# Mutating a minibinder against a ribonuclease P protein

The target is the ribonuclease P protein component from Brevibacterium.

Target sequence: MLPARNRIRRPEDFKRIFRSGRKAGSQTLVVHADLDTAHAPRVGFIVSKAVGNAVTRNLVKRRLRAISAELIDQLRGDYVIRAHPKAAHSDYAELKDSVQTALQRIHADQRL

Starting binder sequence: MDELIRLLRNLSKDALYDIQYFLYMYFYDDDDDDDAEAAIRRALAGASAAARVLRRIRRELRAASGEEEARLNYELQEIVDRLLDEYDRQQ

The two are predicted to dock like this:
């Protein structure tokens, strides 16, 4: 489970992370990142109503939080994971692969 | 939809980021986050060009049915993302 201190919740933080422009994704999800922060890593989650009903959205959100906790040592800065409707039809391993692939792209694009 | 796309194309980069935030957070339902809802309300109340376009978008979304509402929101996200990418290419 991802601790509360590692979660993005404030509107200003969401807006800053989106405005950074650094993102990578797939048909399953998109990861936004702001790699300029000096504090411990944080992750926010957005699960659209297009994903499904409340039970489905909570399941996807819980899985993404668990995946983020497993990968926390790979994170450097602030991230937001936005789930697309396909995330409802993905199992845990597929979701984790999607997150890892997006992180690899984001971190590979980091220069200097 | 065509008129809305024209309105979006005429917005500044900063205004498009405000639209993007609204679209991403439209269905945000974290019950313990009242600050996100307040920020959206403030954005909708403004007099700026972005605020006027946001109110038009909100009107279109609220007029749509449940599945169509979500689909329209997603389509608008893709359009705004593309417009912002175009701005980045011009820089």
């Amino acid at each position: 489970m991802l601790p509360a201190r590692n979660r993005i919740r404030r509107p200003e933080d969401f807006k800053r992370i989106f405005r950074s422009g650094r993102k990578a994704g797939s048909q399953t999800l998109v990861v936004h990142a702001d790699l300029d922060t000096a504090h411990a890593p944080r992750v926010g989650f957005i699960v659209s109503k297009a994903v499904g009903n409340a039970v489905t959205r909570n399941l996807v959100k819980r899985r993404l939080r668990a995946i983020s906790a497993e990968l926390i040592d790979q994170l450097r800065g602030d991230y937001v994971i936005r789930a697309h409707p396909k995330a409802a039809h993905s199992d845990y391993a597929e979701l984790k692969d999607s997150v890892q692939t997006a992180l690899q792209r984001i971190h590979a694009d980091q220069r200097l | 939809m065509d008129e809305l796309i024209r309105l979006l194309r005429n917005l500044s980069k900063d205004a498009l980021y405000d639209i993007q935030y609204f679209l991403y957070m439209y269905f945000y339902d974290d019950d313990d986050d009242d600050d996100a809802e307040a920020a959206i309300r403030r954005a909708l109340a403004g007099a700026s060009a972005a605020a006027r376009v946001l109110r038009r978008i909100r009107r279109e979304l609220r007029a749509a049915s449940g599945e169509e509402e979500a689909r329209l929101n997603y389509e608008l996200q893709e359009i705004v993302d593309r417009l912002l990418d175009e701005y980045d290419r011009q820089q």

All structures and outcomes here are model predictions, with no experimental test behind them.

## Asp14→Gln/Asp29→Ser/Ala70→Asn

Would these mutations be a predicted gain or loss for binding, compared with the starting design, our first incumbent?

Result: A loss. In the incumbent, Asp14 on helix 2 forms a salt bridge with target Arg19, loop residue Asp29 pairs with target Arg57 and Lys61, and Ala70 on helix 5 rests against target Ala50. The candidate cannot be placed reliably. Removing two acids that face basic residues may contribute.

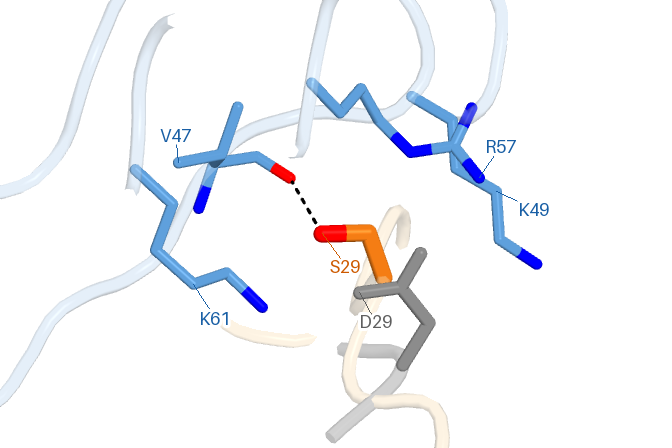
Asp29→Ser near target Arg57 and Lys61, with the old side chain gray, the new one orange and target residues blue. Dashes in these pictures mark polar contacts in a single prediction; the description keeps to bonds found in a majority of the models.

## Phe27→Gln/Asp35→Leu/Gln77→Glu

In the model's view, is this variant a gain or a loss for binding?

Result: Seemingly neither; a wash. In the loop, Gln27 keeps phenylalanine's contact with target Lys49, hydrogen-bonds to its backbone and reaches Ser48. Leu35 still meets target Pro11. On helix 5, Glu77 gives up the hydrogen bond to target Arg82, perhaps offsetting the new one.

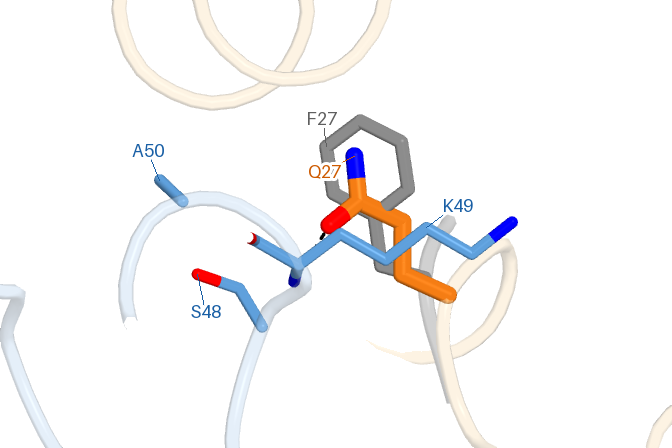
Phe27→Gln beside target Ser48, Lys49 and Ala50.

## Asp35→Lys/Tyr74→Ala

Good or bad for predicted binding?

Result: Neither good nor bad. Lys35 touches target Pro11 as aspartate does, so that contact seems indifferent to charge. Alanine removes the packing and hydrogen bond between Tyr74, on helix 5, and target His84, suggesting that both are dispensable here.

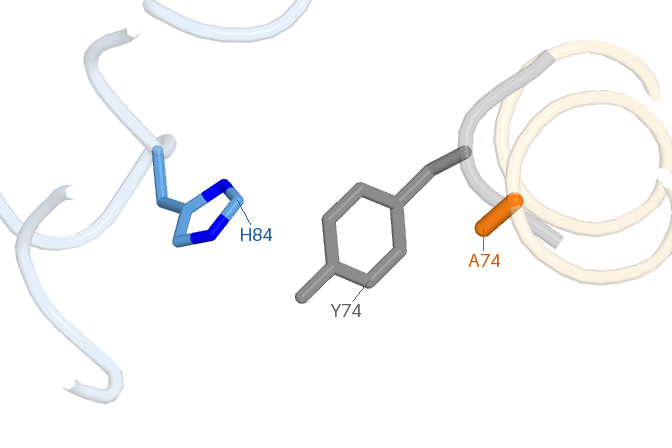
Tyr74→Ala opposite target His84.

## Gln20→Ala/Asp81→Glu

Would this pair be a predicted gain or loss?

Result: A loss. Gln20 on helix 2 only grazes target Phe18, and Asp81 on helix 5 only brushes target Lys23 and Arg82. The candidate's position becomes uncertain, which such faint contacts do not explain.

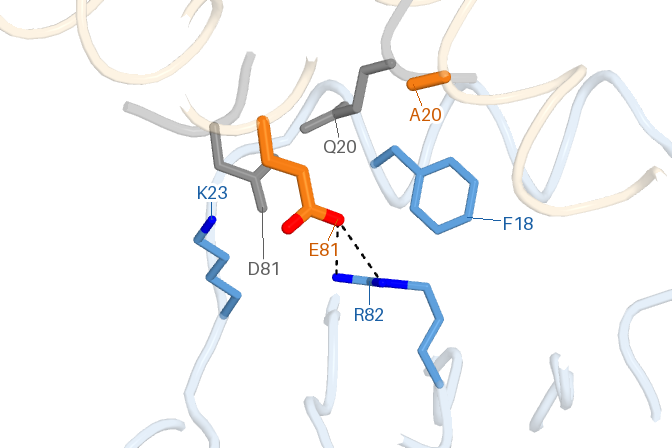
Asp81→Glu and Gln20→Ala with target Phe18, Lys23 and Arg82.

## Tyr24→Asn/Tyr28→Ile

Does the model see this variant as a gain or a loss?

Result: Seemingly a large loss. Tyr24 on helix 2 lies against target Phe18, His32 and Arg82 and hydrogen-bonds to that arginine. Tyr28, in the loop, covers target Phe14 and Ile46. With both rings gone, no dependable complex emerges, probably because smaller side chains cover this largely hydrophobic patch poorly.

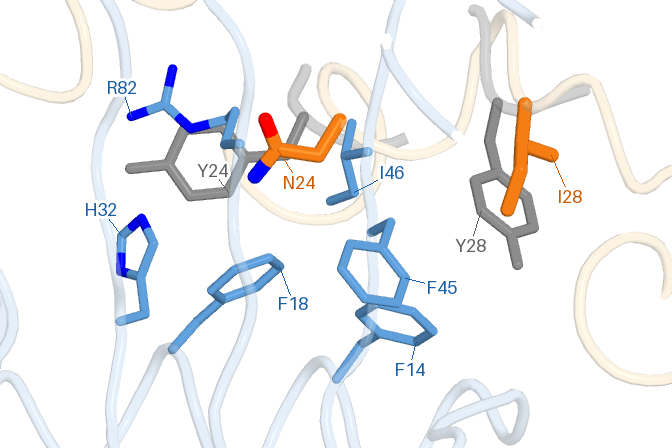
Tyr24→Asn and Tyr28→Ile near target Phe14, Phe18, His32, Ile46 and Arg82.

## Tyr24→Glu/Asp29→Ala

Good or bad for modelled binding?

Result: Very bad. The model again cannot settle on an arrangement. Glutamate could in principle pair with target Arg82, but it cannot supply Tyr24's broad ring against target Phe18 and His32. Ala29 also removes the charge facing target Arg57 and Lys61, so either mutation may be responsible.

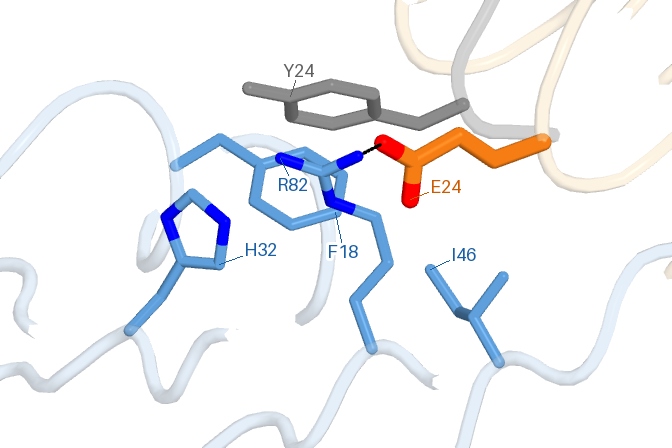
Tyr24→Glu among target Phe18, His32, Ile46 and Arg82.

## Asp14→Glu/Tyr21→Ile/Met25→Val

Would these helix 2 mutations be a predicted gain or loss?

Result: A loss. In the incumbent, Tyr21 contacts target Pro11, Lys15 and Phe18, while Met25 reaches target Phe14 and Ile46. The candidate has no well-defined placement. Glu14 preserves the charge that pairs with target Arg19, so suspicion falls more on isoleucine and valine, which are shorter and less suited to helices.

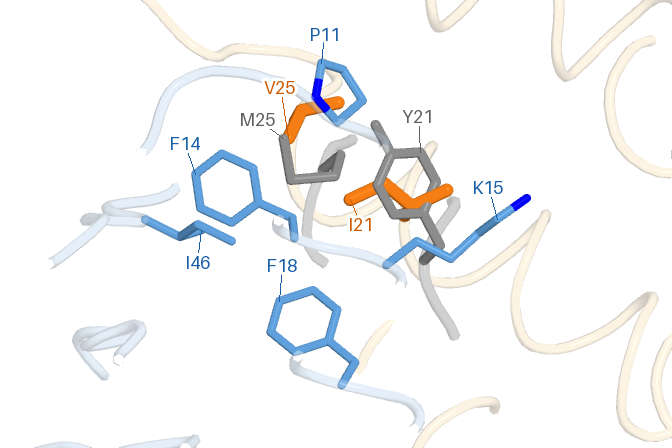
Tyr21→Ile and Met25→Val facing target Pro11, Phe14, Lys15, Phe18 and Ile46.

## Phe27→Tyr/Ala70→Asp

Is this variant expected to gain or lose binding?

Result: Seemingly neither. Tyr27 adds target Ser48 to its Lys49 contact, and Asp70 trades packing on target Ala50 for a hydrogen bond to its backbone. Meanwhile, binder Asp14, Tyr24 and Asp30 lose polar links to target arginines, possibly cancelling the additions.

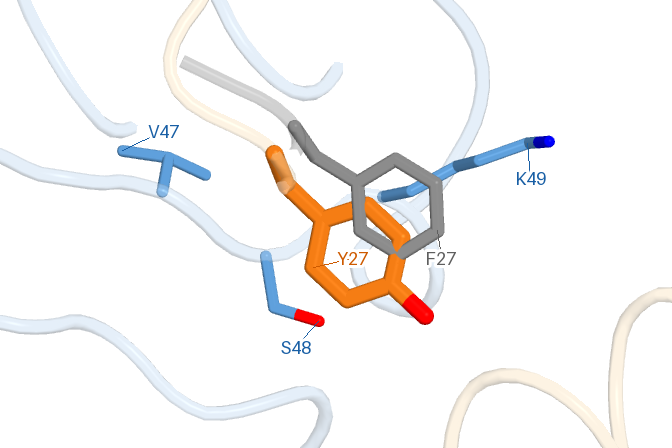
Phe27→Tyr beside target Val47, Ser48 and Lys49.

## Tyr21→Phe/Asp33→Leu

Good or bad for predicted binding?

Result: Very good, and this candidate becomes the incumbent. Phe21 retains tyrosine's contacts with target Pro11, Lys15 and Phe18, so the hydroxyl appears unnecessary. In the loop, Asp33 hardly reaches target Arg9 and Pro11, whereas Leu33 settles against target Phe14. Binder Asp30 and Asp31 gain backbone hydrogen bonds with target Arg9 and Arg7 respectively, although the loop loses salt bridges to target Arg9 and Arg57. Extra hydrophobic burial plausibly helps, but neither mutation is tried alone.

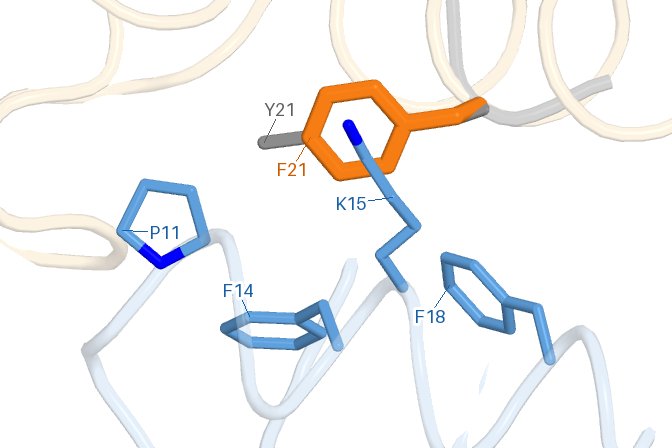
Tyr21→Phe against target Pro11, Phe14, Lys15 and Phe18.

## Tyr24→Trp/Phe27→Gln

Would this pair be a computed gain or loss?

Result: A large loss. Trp24 reaches target Ile46 but gives up His32 and the hydrogen bond to Arg82. Binder Met25 also loses hold of target Phe14, Phe18 and Ile46, perhaps displaced by the bigger ring. Gln27 still touches target Lys49 and appeared in an earlier neutral candidate, making tryptophan the likelier cause.

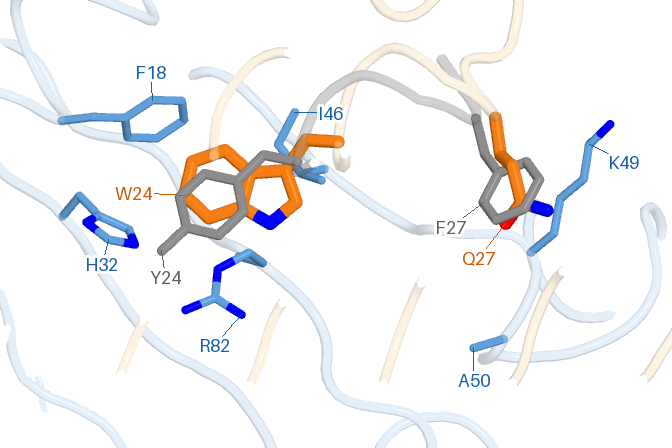
Tyr24→Trp and Phe27→Gln near target Phe18, His32, Ile46, Lys49 and Arg82.

## Tyr17→Gln/Phe27→Trp

In the model's view, is this variant a gain or a loss?

Result: Seemingly a loss. On helix 2, Gln17 keeps tyrosine's contact with target Arg19 and adds a hydrogen bond, while Trp27 extends from target Lys49 to Ser48. However, binder Tyr24 and Asp81 lose their polar links to target Arg82. Local additions may not repay disruption elsewhere.

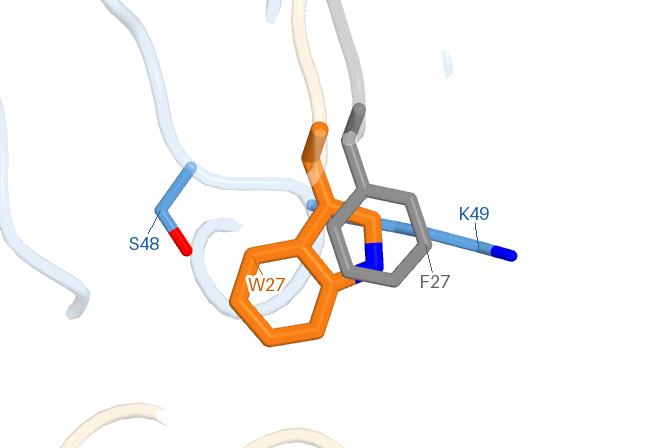
Phe27→Trp beside target Ser48 and Lys49.

## Phe27→Thr/Gln77→Leu

Good or bad for modelled binding?

Result: Very bad. Thr27 retains target Lys49 and adds Ser48, but Leu77 cannot make glutamine's hydrogen bond to target Arg82. That bond was lost earlier without net harm. The more telling change may be that binder Met25 leaves target Phe14, Phe18 and Ile46, despite new salt bridges elsewhere.

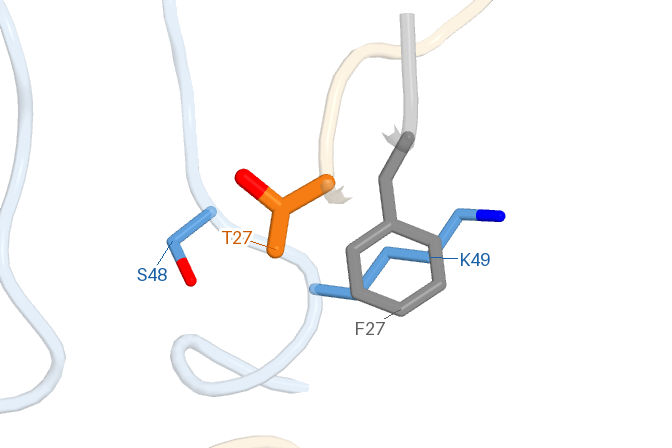
Phe27→Thr beside target Ser48 and Lys49.

## Tyr17→Phe/Asp32→Gly/Ala39→Leu

Would these mutations be a predicted gain or loss?

Result: A loss. Phe17 stays against target Arg19, and Leu39 on helix 3 stays against target Pro11. Gly32 removes the loop's contact and salt bridge from this position to target Lys61, and the neighbouring backbone hydrogen bonds to target Arg7 and Arg9 disappear. Glycine's flexibility may loosen the loop.

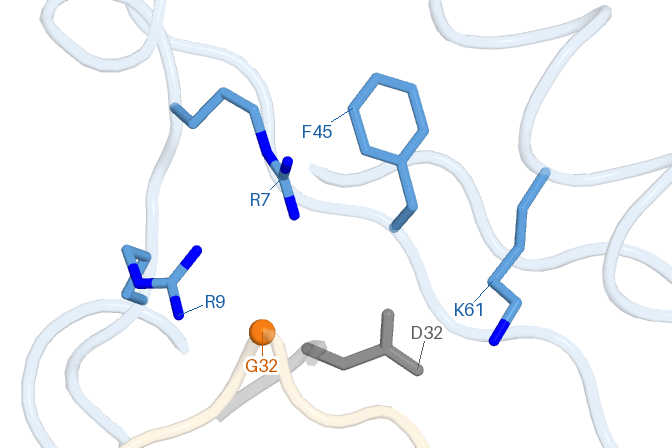
Asp32→Gly near target Arg7, Arg9, Phe45 and Lys61.

## Asp32→Asn/Glu78→Asp

Does the model see this variant as a gain or a loss?

Result: Seemingly a loss. Asn32 resembles aspartate in shape but is uncharged, and it forfeits the salt bridge to target Lys61. On helix 5, Asp78 loses only a faint contact with target His84. This points toward a need for negative charge at binder position 32.

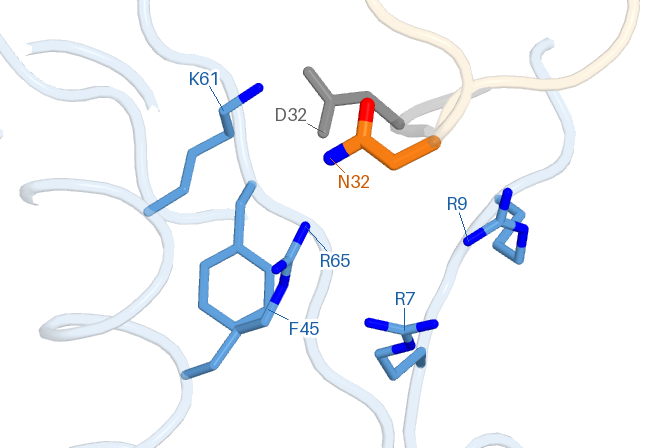
Asp32→Asn among target Arg7, Arg9, Phe45, Lys61 and Arg65.

## Asp32→Glu/Asp88→Arg

Good or bad for predicted binding?

Result: Good, and both mutations enter the incumbent. Glu32 keeps the salt bridge to target Lys61, and its longer chain also reaches target Phe45. On helix 5, Arg88 touches target Gly21, where aspartate has no lasting contact. Either addition could account for the gain.

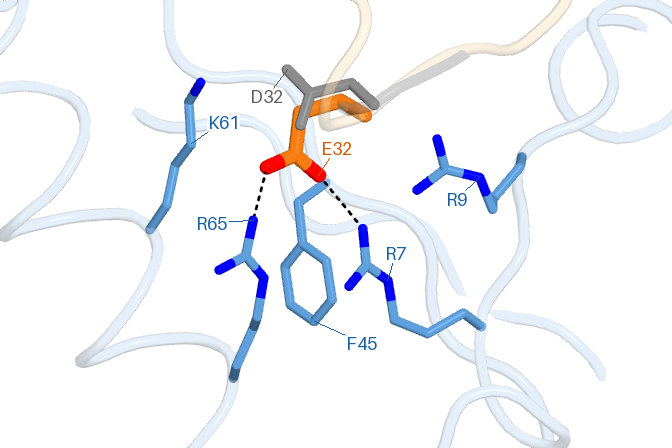
Asp32→Glu among target Arg7, Arg9, Phe45, Lys61 and Arg65.

## Asp18→Glu/Met25→Phe/Asp35→Glu

Would these mutations be a computed gain or loss?

Result: A gain, and all three carry forward. On helix 2, Glu18 pairs with target Lys15 as well as Arg19. Phe25 takes over methionine's contacts with target Phe14, Phe18 and Ile46, where a rigid aromatic ring may fit more snugly. Glu35 loses a marginal touch on target Pro11. The gain comes even though binder Gln77 no longer hydrogen-bonds to target Arg82.

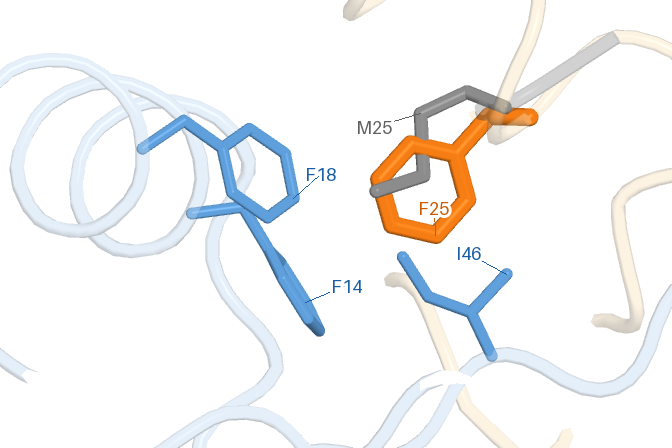
Met25→Phe against target Phe14, Phe18 and Ile46.

## Ile19→Val/Asn73→Ser

Is this variant expected to gain or lose binding?

Result: Seemingly a loss. Neither position, on helices 2 and 5 respectively, holds a contact with the target before or after. Binder Tyr74 stops packing against target His84, but that contact seemed dispensable earlier, so the interface offers no clear explanation.

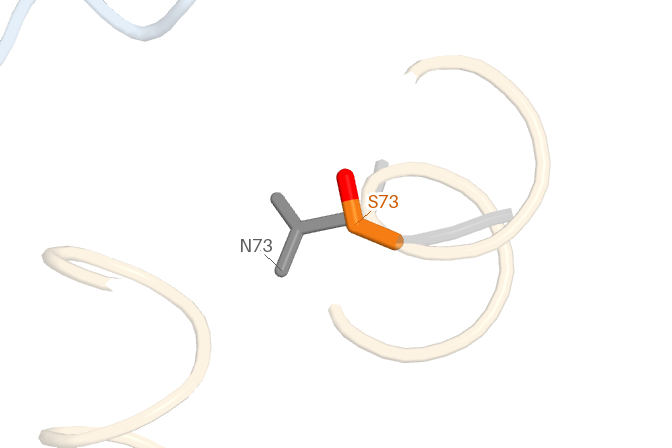
Asn73→Ser, with no target residue close enough to draw.

## Phe25→Ala/Asp31→Gly/Arg88→Met

Good or bad for modelled binding?

Result: Very bad. Ala25 loses all of phenylalanine's contacts with target Phe14, Phe18 and Ile46. Gly31 keeps a backbone hydrogen bond with target Arg9 but loses the one with Arg7. Met88 leaves target Gly21, while removing a positive charge near target Lys23. Uncovering the hydrophobic patch is probably the main cost, though it is not isolated.

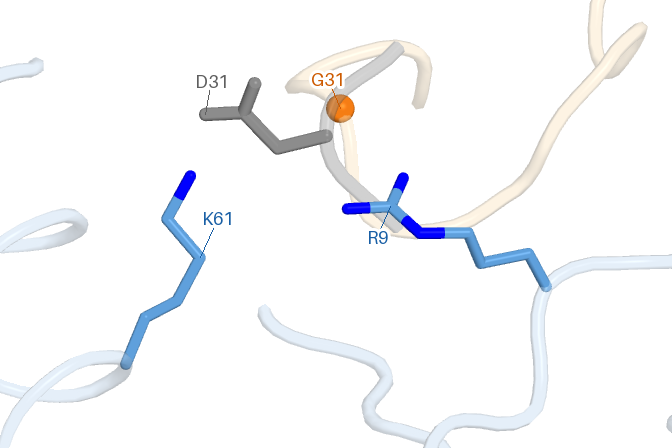
Asp31→Gly near target Arg9 and Lys61.

## What this target wants from a binder

The best design carries Asp18→Glu/Tyr21→Phe/Met25→Phe/Asp32→Glu/Asp33→Leu/Asp35→Glu/Asp88→Arg. It is predicted to bind far better than the starting design, with a confidently modelled interface.

Final binder sequence: MDELIRLLRNLSKDALYEIQFFLYFYFYDDDELDEAEAAIRRALAGASAAARVLRRIRRELRAASGEEEARLNYELQEIVDRLLDEYRRQQ

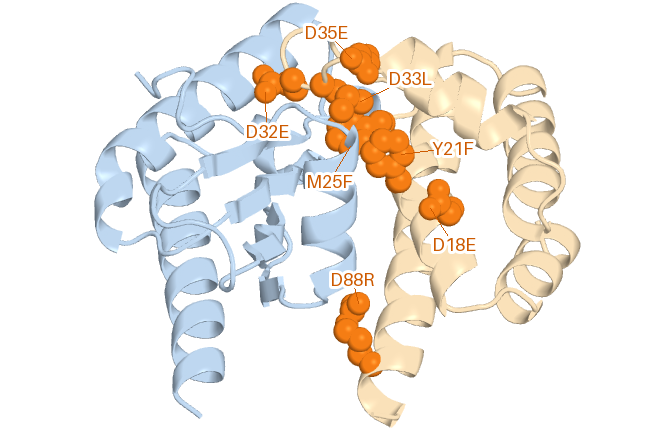
The final complex, with the target pale blue, the binder pale orange and side chains that differ from the start as orange spheres.

The predictions favor a hydrophobic centre, with binder Phe21, Phe25 and Leu33 covering target Pro11, Phe14, Phe18 and Ile46. Beside them, binder Tyr24 combines ring packing with a hydrogen bond to target Arg82. Every candidate that replaces it fares much worse, although each carries another mutation.

Around this centre, they favor acids facing the target's basic residues. In the final model, binder Asp14 and Glu18 engage target Arg19, with Glu18 also reaching Lys15. Binder Asp29 pairs with target Lys61, and Glu32 now pairs with target Arg7 and Arg65 while resting on Phe45 and Lys61. Binder Asp30, Asp31 and Asp34 secure the target's Arg7–Arg9 loop, and Asp81 and Asp85 meet target Arg82 and Lys23.

Binder positions 35 and 74 appear more forgiving. The predictions argue against shrinking positions 21 or 25, replacing Tyr24, neutralizing positions 29 or 32, and putting glycine in the acidic loop.